User: The target is a nucleoside 2-deoxyribosyltransferase-like protein from Chitinophagaceae.

Target sequence: MNVFNPPQRVIAHQRKIIFLAGSIEMGAAKEWQQQAIELFDSLIPEEEKNDYLILNPRRPDWDSSWKQAYEDPQFYQQVKWELSSLQKANYVLVYFDPATKSPVSMLELGAFHHKAIVVCPDGFWRKGNIDIFCEEFLIKQVADLENAVKLIVAD

Starting binder: ARISLRFRSRRRGDGYVLYYRFRIYDDDTGKLLYRDEGRYRVRDEGDAERAARIIRLGIKAAVDDDDDDDRIDRLIRRLLRFLRRILRRLR

Predicted complex (target, then binder):
Amino acid sequence: MNVFNPPQRVIAHQRKIIFLAGSIEMGAAKEWQQQAIELFDSLIPEEEKNDYLILNPRRPDWDSSWKQAYEDPQFYQQVKWELSSLQKANYVLVYFDPATKSPVSMLELGAFHHKAIVVCPDGFWRKGNIDIFCEEFLIKQVADLENAVKLIVAD
Amino acid sequence: ARISLRFRSRRRGDGYVLYYRFRIYDDDTGKLLYRDEGRYRVRDEGDAERAARIIRLGIKAAVDDDDDDDRIDRLIRRLLRFLRRILRRLR
């Protein structure tokens, strides 16, 4: 299965395109994106792996000196990559790490809720908002990443 | 696998809240293998169809066998009939 990170150009032909929307927060979040990738790799039948594309916005070469502002070209490129990828994805997997506040992930959930699958463990500071939002907008919540991956693979 | 799907509703404002619970049991041992429960706001036919689709997918993902598809579909049709019945009471 193919895994793309920014700023790689994405040409999406695969039947299942998954965007990993969730906690990054300057490394405060655990490496859940890598855990999800490993789960996809283990749970997708070998003959189906070419049908999957994973879009992972978390990149190890992120430079903490970049401004998170409109005028910073690296930040602008990253955000445009994320928005383009969110639009291309069939599934938006949103993981909320309780160690983080993840305001951008909450924004992305709101904008792309109709194709979102949410993992929000107990202890996330706004779990109450997430739970009520998912009830109101009929968004699937699952207990953990393994169940989220199983749900996508079964679809 | 043996599949149990239970559901009920409560009126809230101009619609309902659907409460659901499903459980998957092993055919051989009778042990509980998986359970899930949740709530969805159901205001119209579109909400009912979406809730049914999400619950169907959850059950299908939890049952590791395509042989159960017909049984799952029967359970989901029962859920949809229930939701459509309570929605008619809003009119």

Expert: Every structure and binding outcome discussed here is computed rather than measured.

User: Binder Arg50, in the first helix, lies against target Leu138 and hydrogen-bonds to its backbone. Would R50H tighten or loosen the grip on the target?

Expert: Loosen it greatly, by prediction. No reliable bound arrangement emerges, perhaps because histidine lacks arginine's reach and steady positive charge.

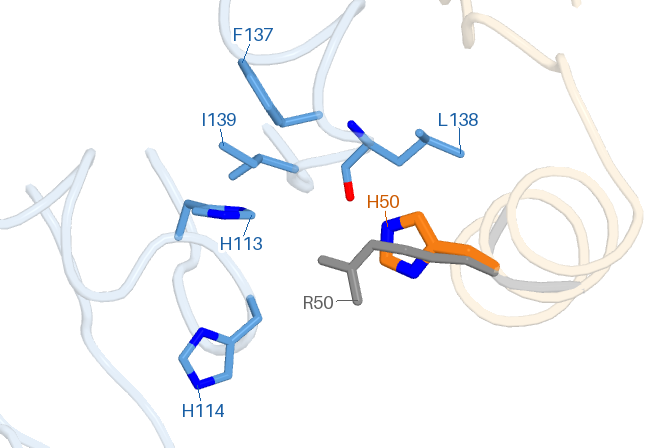
R50H overlaid on the earlier pose, with the old side chain gray, the new one orange, and target residues including His114 and Leu138 blue. In every panel, a dashed line is a polar contact in that particular model; the discussion ignores those that don't recur across predictions.

User: Binder Val17, on the second strand, grazes target Glu135. In short, what is the expected effect of V17T?

Expert: Essentially none is expected. The similarly sized threonine also only grazes Glu135, and a new contact between binder Arg50 and target His114 brings no evident gain. The starting design remains the template.

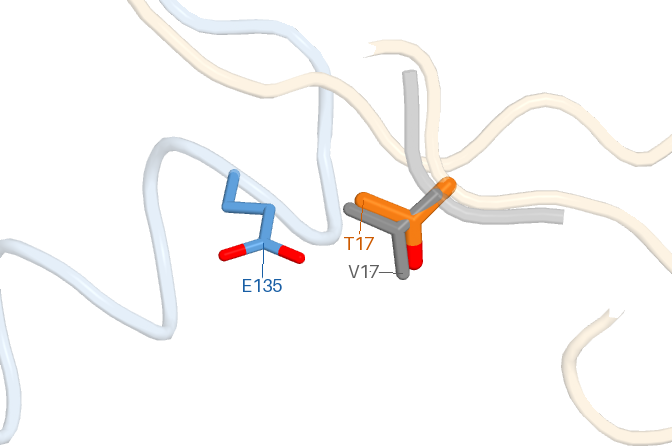
V17T beside target Glu135.

User: Binder Tyr40, on the third strand, rests on target Leu138. Tell me whether Y40M leaves binding better or worse than the template's.

Expert: Worse, as modelled. Methionine still meets Leu138, but a flexible chain may support it less well than a flat ring.

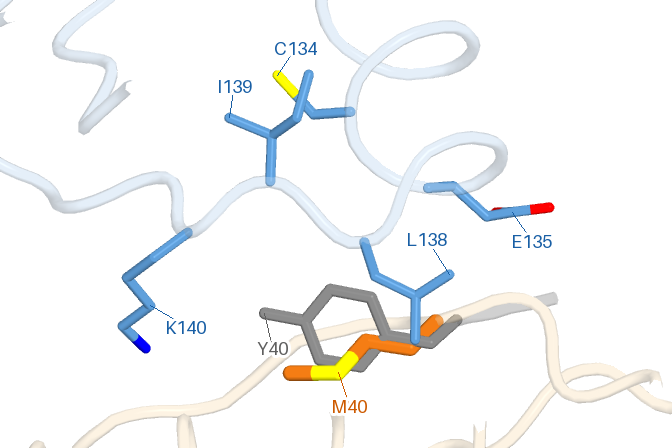
Y40M with target Leu138, Ile139 and Lys140.

User: Binder Ile54, in the first helix, touches target Leu138 and Lys140. True or false: the I54W mutant would outperform the template.

Expert: True, it is predicted to bind better, and it becomes the template. Tryptophan contacts target Ile117, Lys140 and Leu151 and hydrogen-bonds to the Leu138 backbone, while binder Arg53 gains a salt bridge with target Asp155. The indole probably helps by combining a broad nonpolar face with a hydrogen-bond donor.

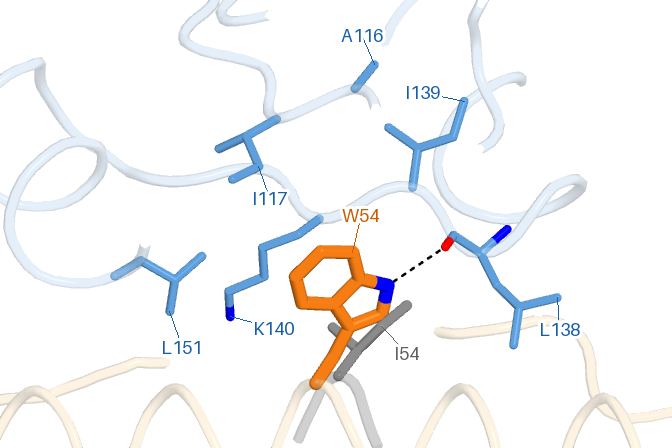
I54W among target Ile117, Leu138, Lys140 and Leu151.

User: In that helix, binder Leu57 sits against target Leu151, Ala154 and Asp155, and binder Gly58 skims Leu151. Would L57Y with G58R tighten or loosen the grip?

Expert: Loosen it sharply, the prediction suggests, leaving no trustworthy complex. Two bulky residues may crowd the interface, though neither can be blamed individually.

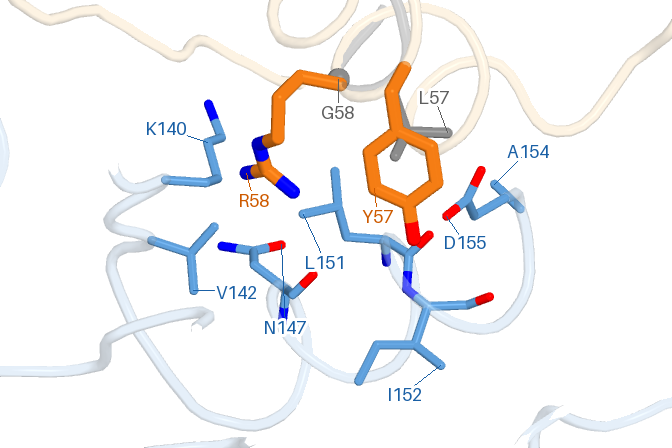
L57Y and G58R overlaid on the earlier pose, near target Lys140, Leu151 and Asp155.

User: Binder Arg50 now hydrogen-bonds to the backbones of target His114 and Leu138 and leans on the latter. Binder Asp68, in the second helix, has no lasting target contact. What should I expect from R50K with D68Y?

Expert: Enhanced binding is expected, and both mutations join the template. Lys50 keeps the Leu138 packing without the hydrogen bonds, Tyr68 makes no consistent contact, and binder Arg53 loses its salt bridge. These contacts don't explain the gain, and neither mutation can take sole credit.

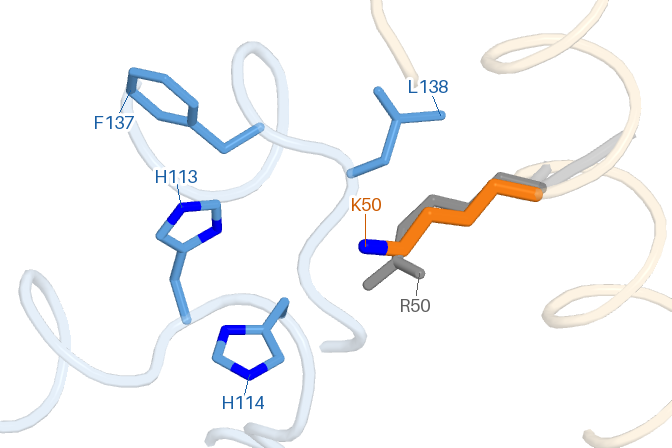
R50K with target His114, Phe137 and Leu138.

User: Binder Tyr34, on the third strand, meets target Asn147, while binder Lys60, in the first helix, brushes target Ala154. Does Y34W with K60A leave binding better or worse?

Expert: Worse, by prediction. Trp34 reaches target Lys150 as well as Asn147, while Ala60 loses touch. Removing a positive charge near target Asp155 might matter, but the two effects cannot be separated.

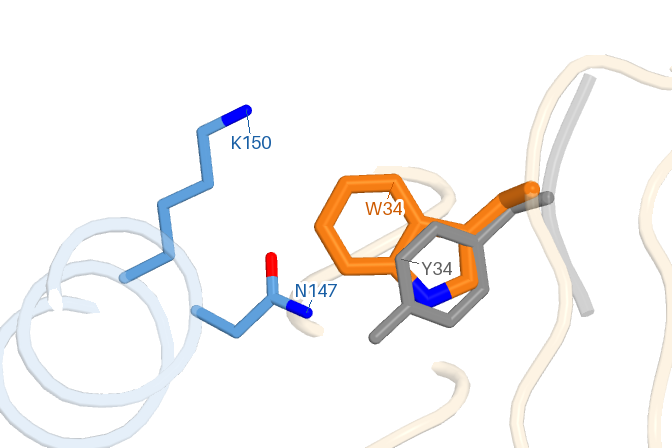
Y34W beside target Asn147 and Lys150.

User: Binder Ile59, in the first helix, has no stable target contact. True or false: I59L would outperform the template.

Expert: False, the two are predicted to tie, so the template stays. Leucine doesn't engage the target either, which probably makes this conservative swap neutral.

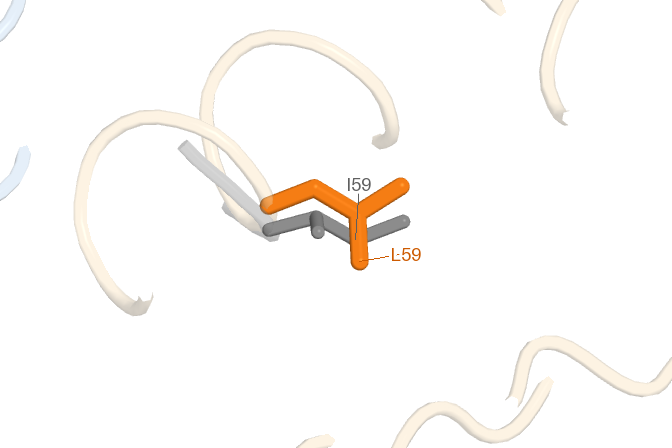
I59L, with no target residue close enough to draw.

User: In the binder's first helix, Ala51 lightly touches target Leu138, while Trp54 bonds to that residue's backbone and lies against target Lys140 and Leu151. Would A51V with W54Q tighten or loosen the grip?

Expert: Loosen it markedly, as modelled. Val51 presses on Leu138 and Gln54 keeps the hydrogen bond, but the ring's packing disappears. Binder Ala61 also loses Leu151, although binder Arg41 gains packing against target Glu135. Losing the indole is a plausible cause, but valine may contribute.

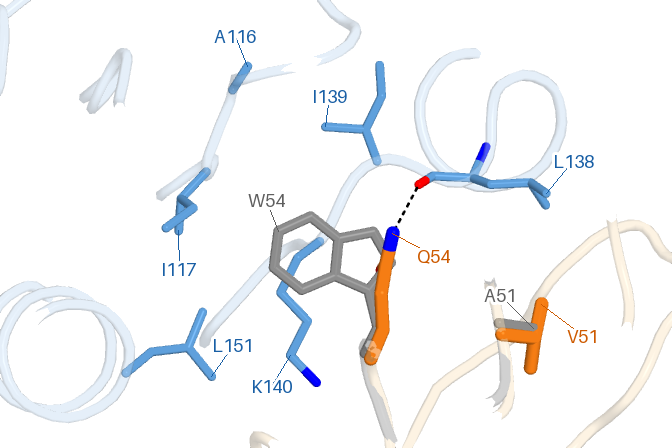
W54Q and A51V with target Leu138, Lys140 and Leu151.

User: Binder Leu57 contacts target Leu151, Ala154 and Asp155. Briefly, what is the expected effect of L57I?

Expert: It is expected to diminish binding. Isoleucine keeps Leu151 and Asp155 but misses Ala154, and binder Ala61 loses Leu151, though binder Arg53 regains its salt bridge. Branching nearer the backbone seems to fit this target helix less well.

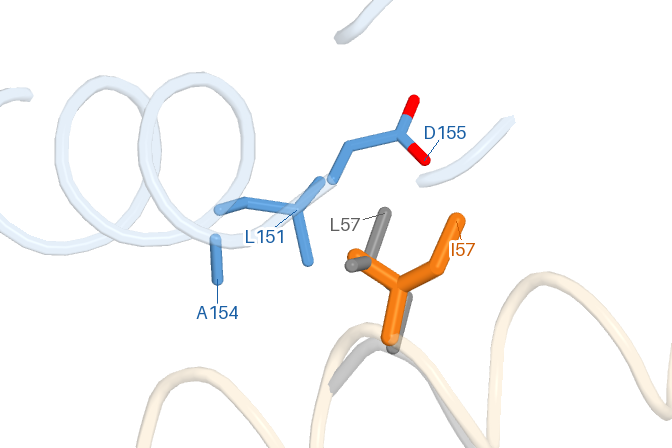
L57I against target Leu151, Ala154 and Asp155.

User: One turn beyond Leu57 and those same contacts, binder Ala61 nestles against target Lys150 and Leu151. Tell me whether L57R with A61S binds better or worse than the template.

Expert: Far worse, by prediction. Arg57 forms a salt bridge with target Asp155 but gives up Leu151 and Ala154, and Ser61 retains only Leu151. The charge pair apparently cannot replace the lost nonpolar packing.

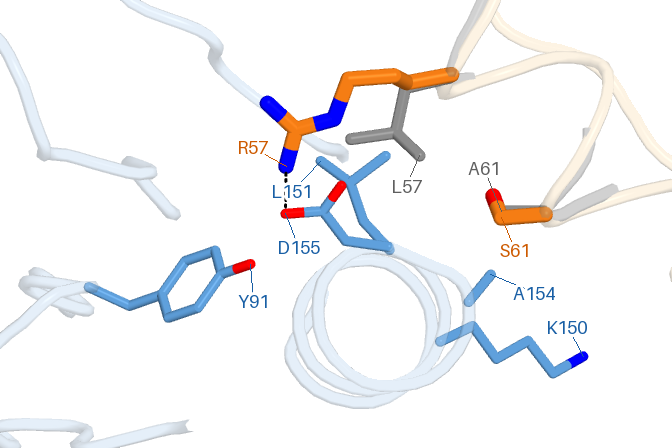
L57R and A61S with target Lys150, Leu151, Ala154 and Asp155.

User: Binder Ala51 just reaches target Leu138. True or false: the A51D mutant would outperform the template.

Expert: False, it is predicted to underperform badly, with no dependable docking. A carboxylate beside that leucine would probably shed water without gaining a partner.

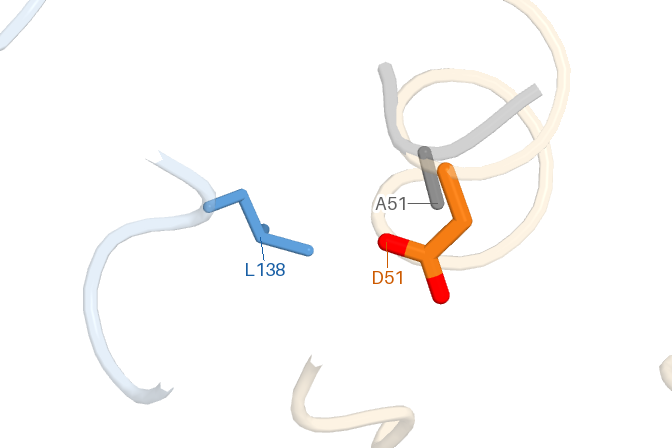
A51D beside target Leu138.

User: Binder Asp36, on the third strand, forms a salt bridge with target Lys140. Would D36H tighten or loosen the grip?

Expert: Loosen it considerably, in the model. Histidine makes only glancing contact with target Lys140, Gln141 and Val142, suggesting that the lost charge pair is an important anchor.

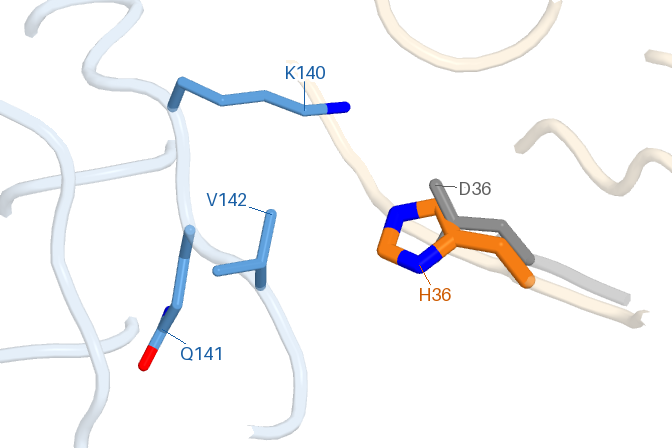
D36H near target Lys140, Gln141 and Val142.

User: Binder Arg41, on the same strand, shares a backbone-to-backbone hydrogen bond with target Glu135 and lies along target Glu136, forming a salt bridge. What effect is expected from R41E?

Expert: Greatly diminished binding is expected. The binder finds no convincing placement, probably because the new glutamate repels both target glutamates.

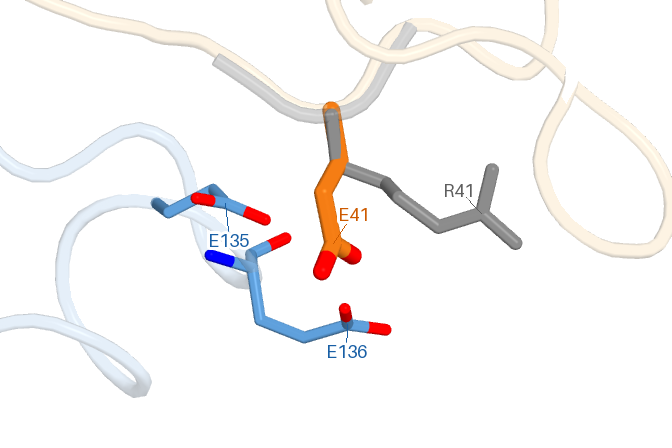
R41E overlaid on the earlier pose, beside target Glu135 and Glu136.

User: Given binder Leu57's packing against target Leu151, Ala154 and Asp155, does L57E leave binding better or worse?

Expert: Much worse, as computed, and no credible complex forms. Glutamate likely suits the nonpolar patch poorly and repels Asp155.

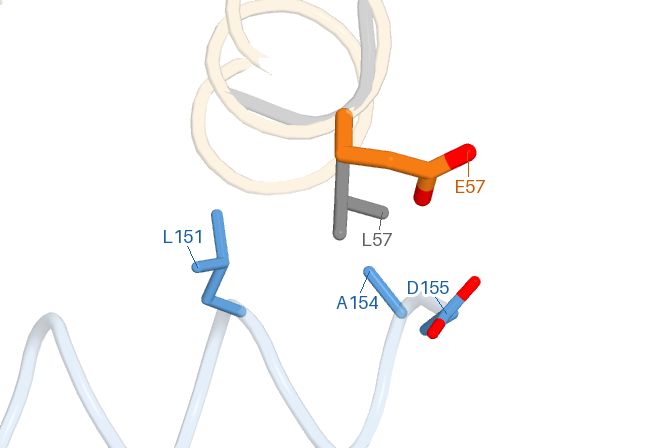
L57E overlaid on the earlier pose, facing target Leu151, Ala154 and Asp155.

User: Binder Arg43, in a loop, holds target Glu136 through a salt bridge and a hydrogen bond to its backbone. Binder Asp47, in the first helix, touches target Leu138. True or false: R43V with D47T would outperform the template.

Expert: False, it is predicted to underperform. Thr47 still touches Leu138, but Val43 has no lasting contact. Losing the links to Glu136 is the likelier cause, though the pairing leaves that unproven.

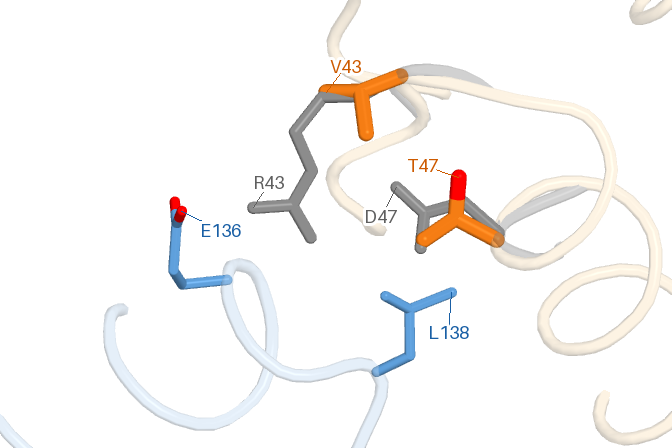
R43V and D47T with target Glu136 and Leu138.

User: With binder Arg43 engaging target Glu136, and binder Leu57 covering target Leu151, Ala154 and Asp155, would R43K plus L57E tighten or loosen the grip?

Expert: Loosen it severely, by prediction, with no well-defined binding mode. L57E does that alone, so this says little about lysine at position 43.

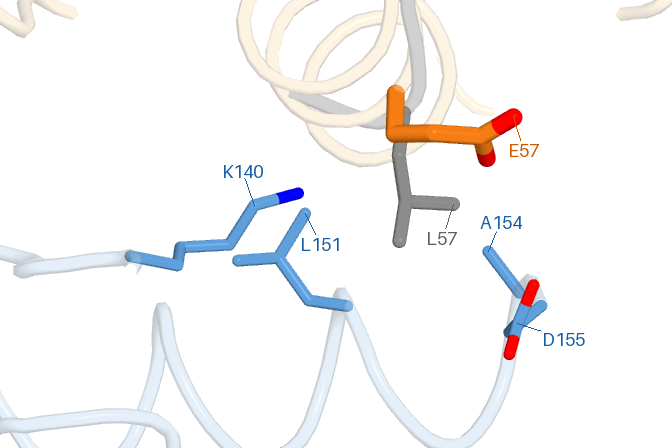
L57E with target Lys140, Leu151, Ala154 and Asp155.

User: Binder Gly58 makes faint contact with target Leu151. In short, what is the expected effect of G58M?

Expert: It is expected to diminish binding greatly. Methionine reaches target Lys140 and Val142, and binder Tyr40 gains a hydrogen bond to the backbone of target Ile139. However, Lys140 loses its bonds to binder Tyr20 and Asp36, and binder Trp54 loses Leu151. The added bulk appears to displace more valuable interactions.

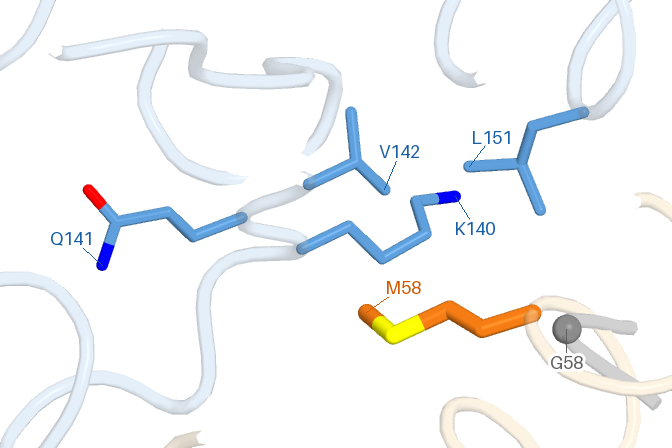
G58M among target Lys140, Val142 and Leu151.

User: Which design comes out best, and what does this target want from a binder?

Expert: The best carries R50K, I54W and D68Y. It is predicted to bind better than the start, with a confidently modelled interface.

Its sequence: ARISLRFRSRRRGDGYVLYYRFRIYDDDTGKLLYRDEGRYRVRDEGDAEKAARWIRLGIKAAVDDDDYDDRIDRLIRRLLRFLRRILRRLR

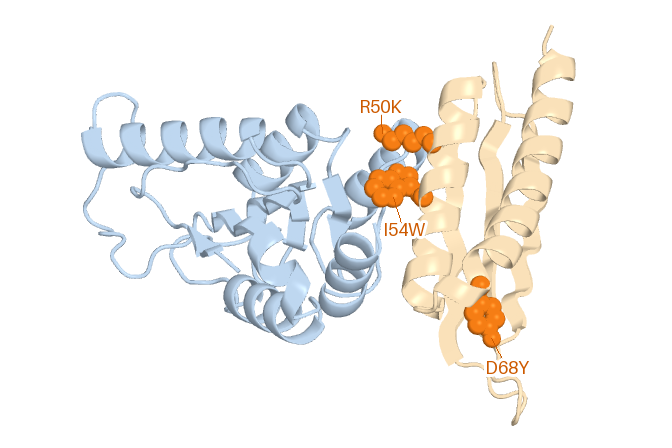
The whole final complex, with the target pale blue, the binder pale orange, and side chains that differ from the start as orange spheres.

The predictions favor a binder helix that covers target Leu138 and Leu151 with closely fitting side chains. On the binder, that means tryptophan at 54 for packing and a hydrogen bond, leucine at 57, and small residues at 51, 58 and probably 61, supported by aromatic Tyr40 on the third strand. Position 50 appears to suit a long, positive side chain.

Around that patch, they favor complementary charges. Binder Arg12, Arg39, Arg41 and Arg43 face target Glu135 and Glu136, while binder Asp36, helped by a hydrogen bond from Tyr20, holds target Lys140.

They disfavor acidic residues at binder positions 41, 51 and 57, histidine at 36 or 50, and bulk at 58. A new contact is unlikely to improve predicted binding if it costs the nonpolar packing or salt bridges already in place.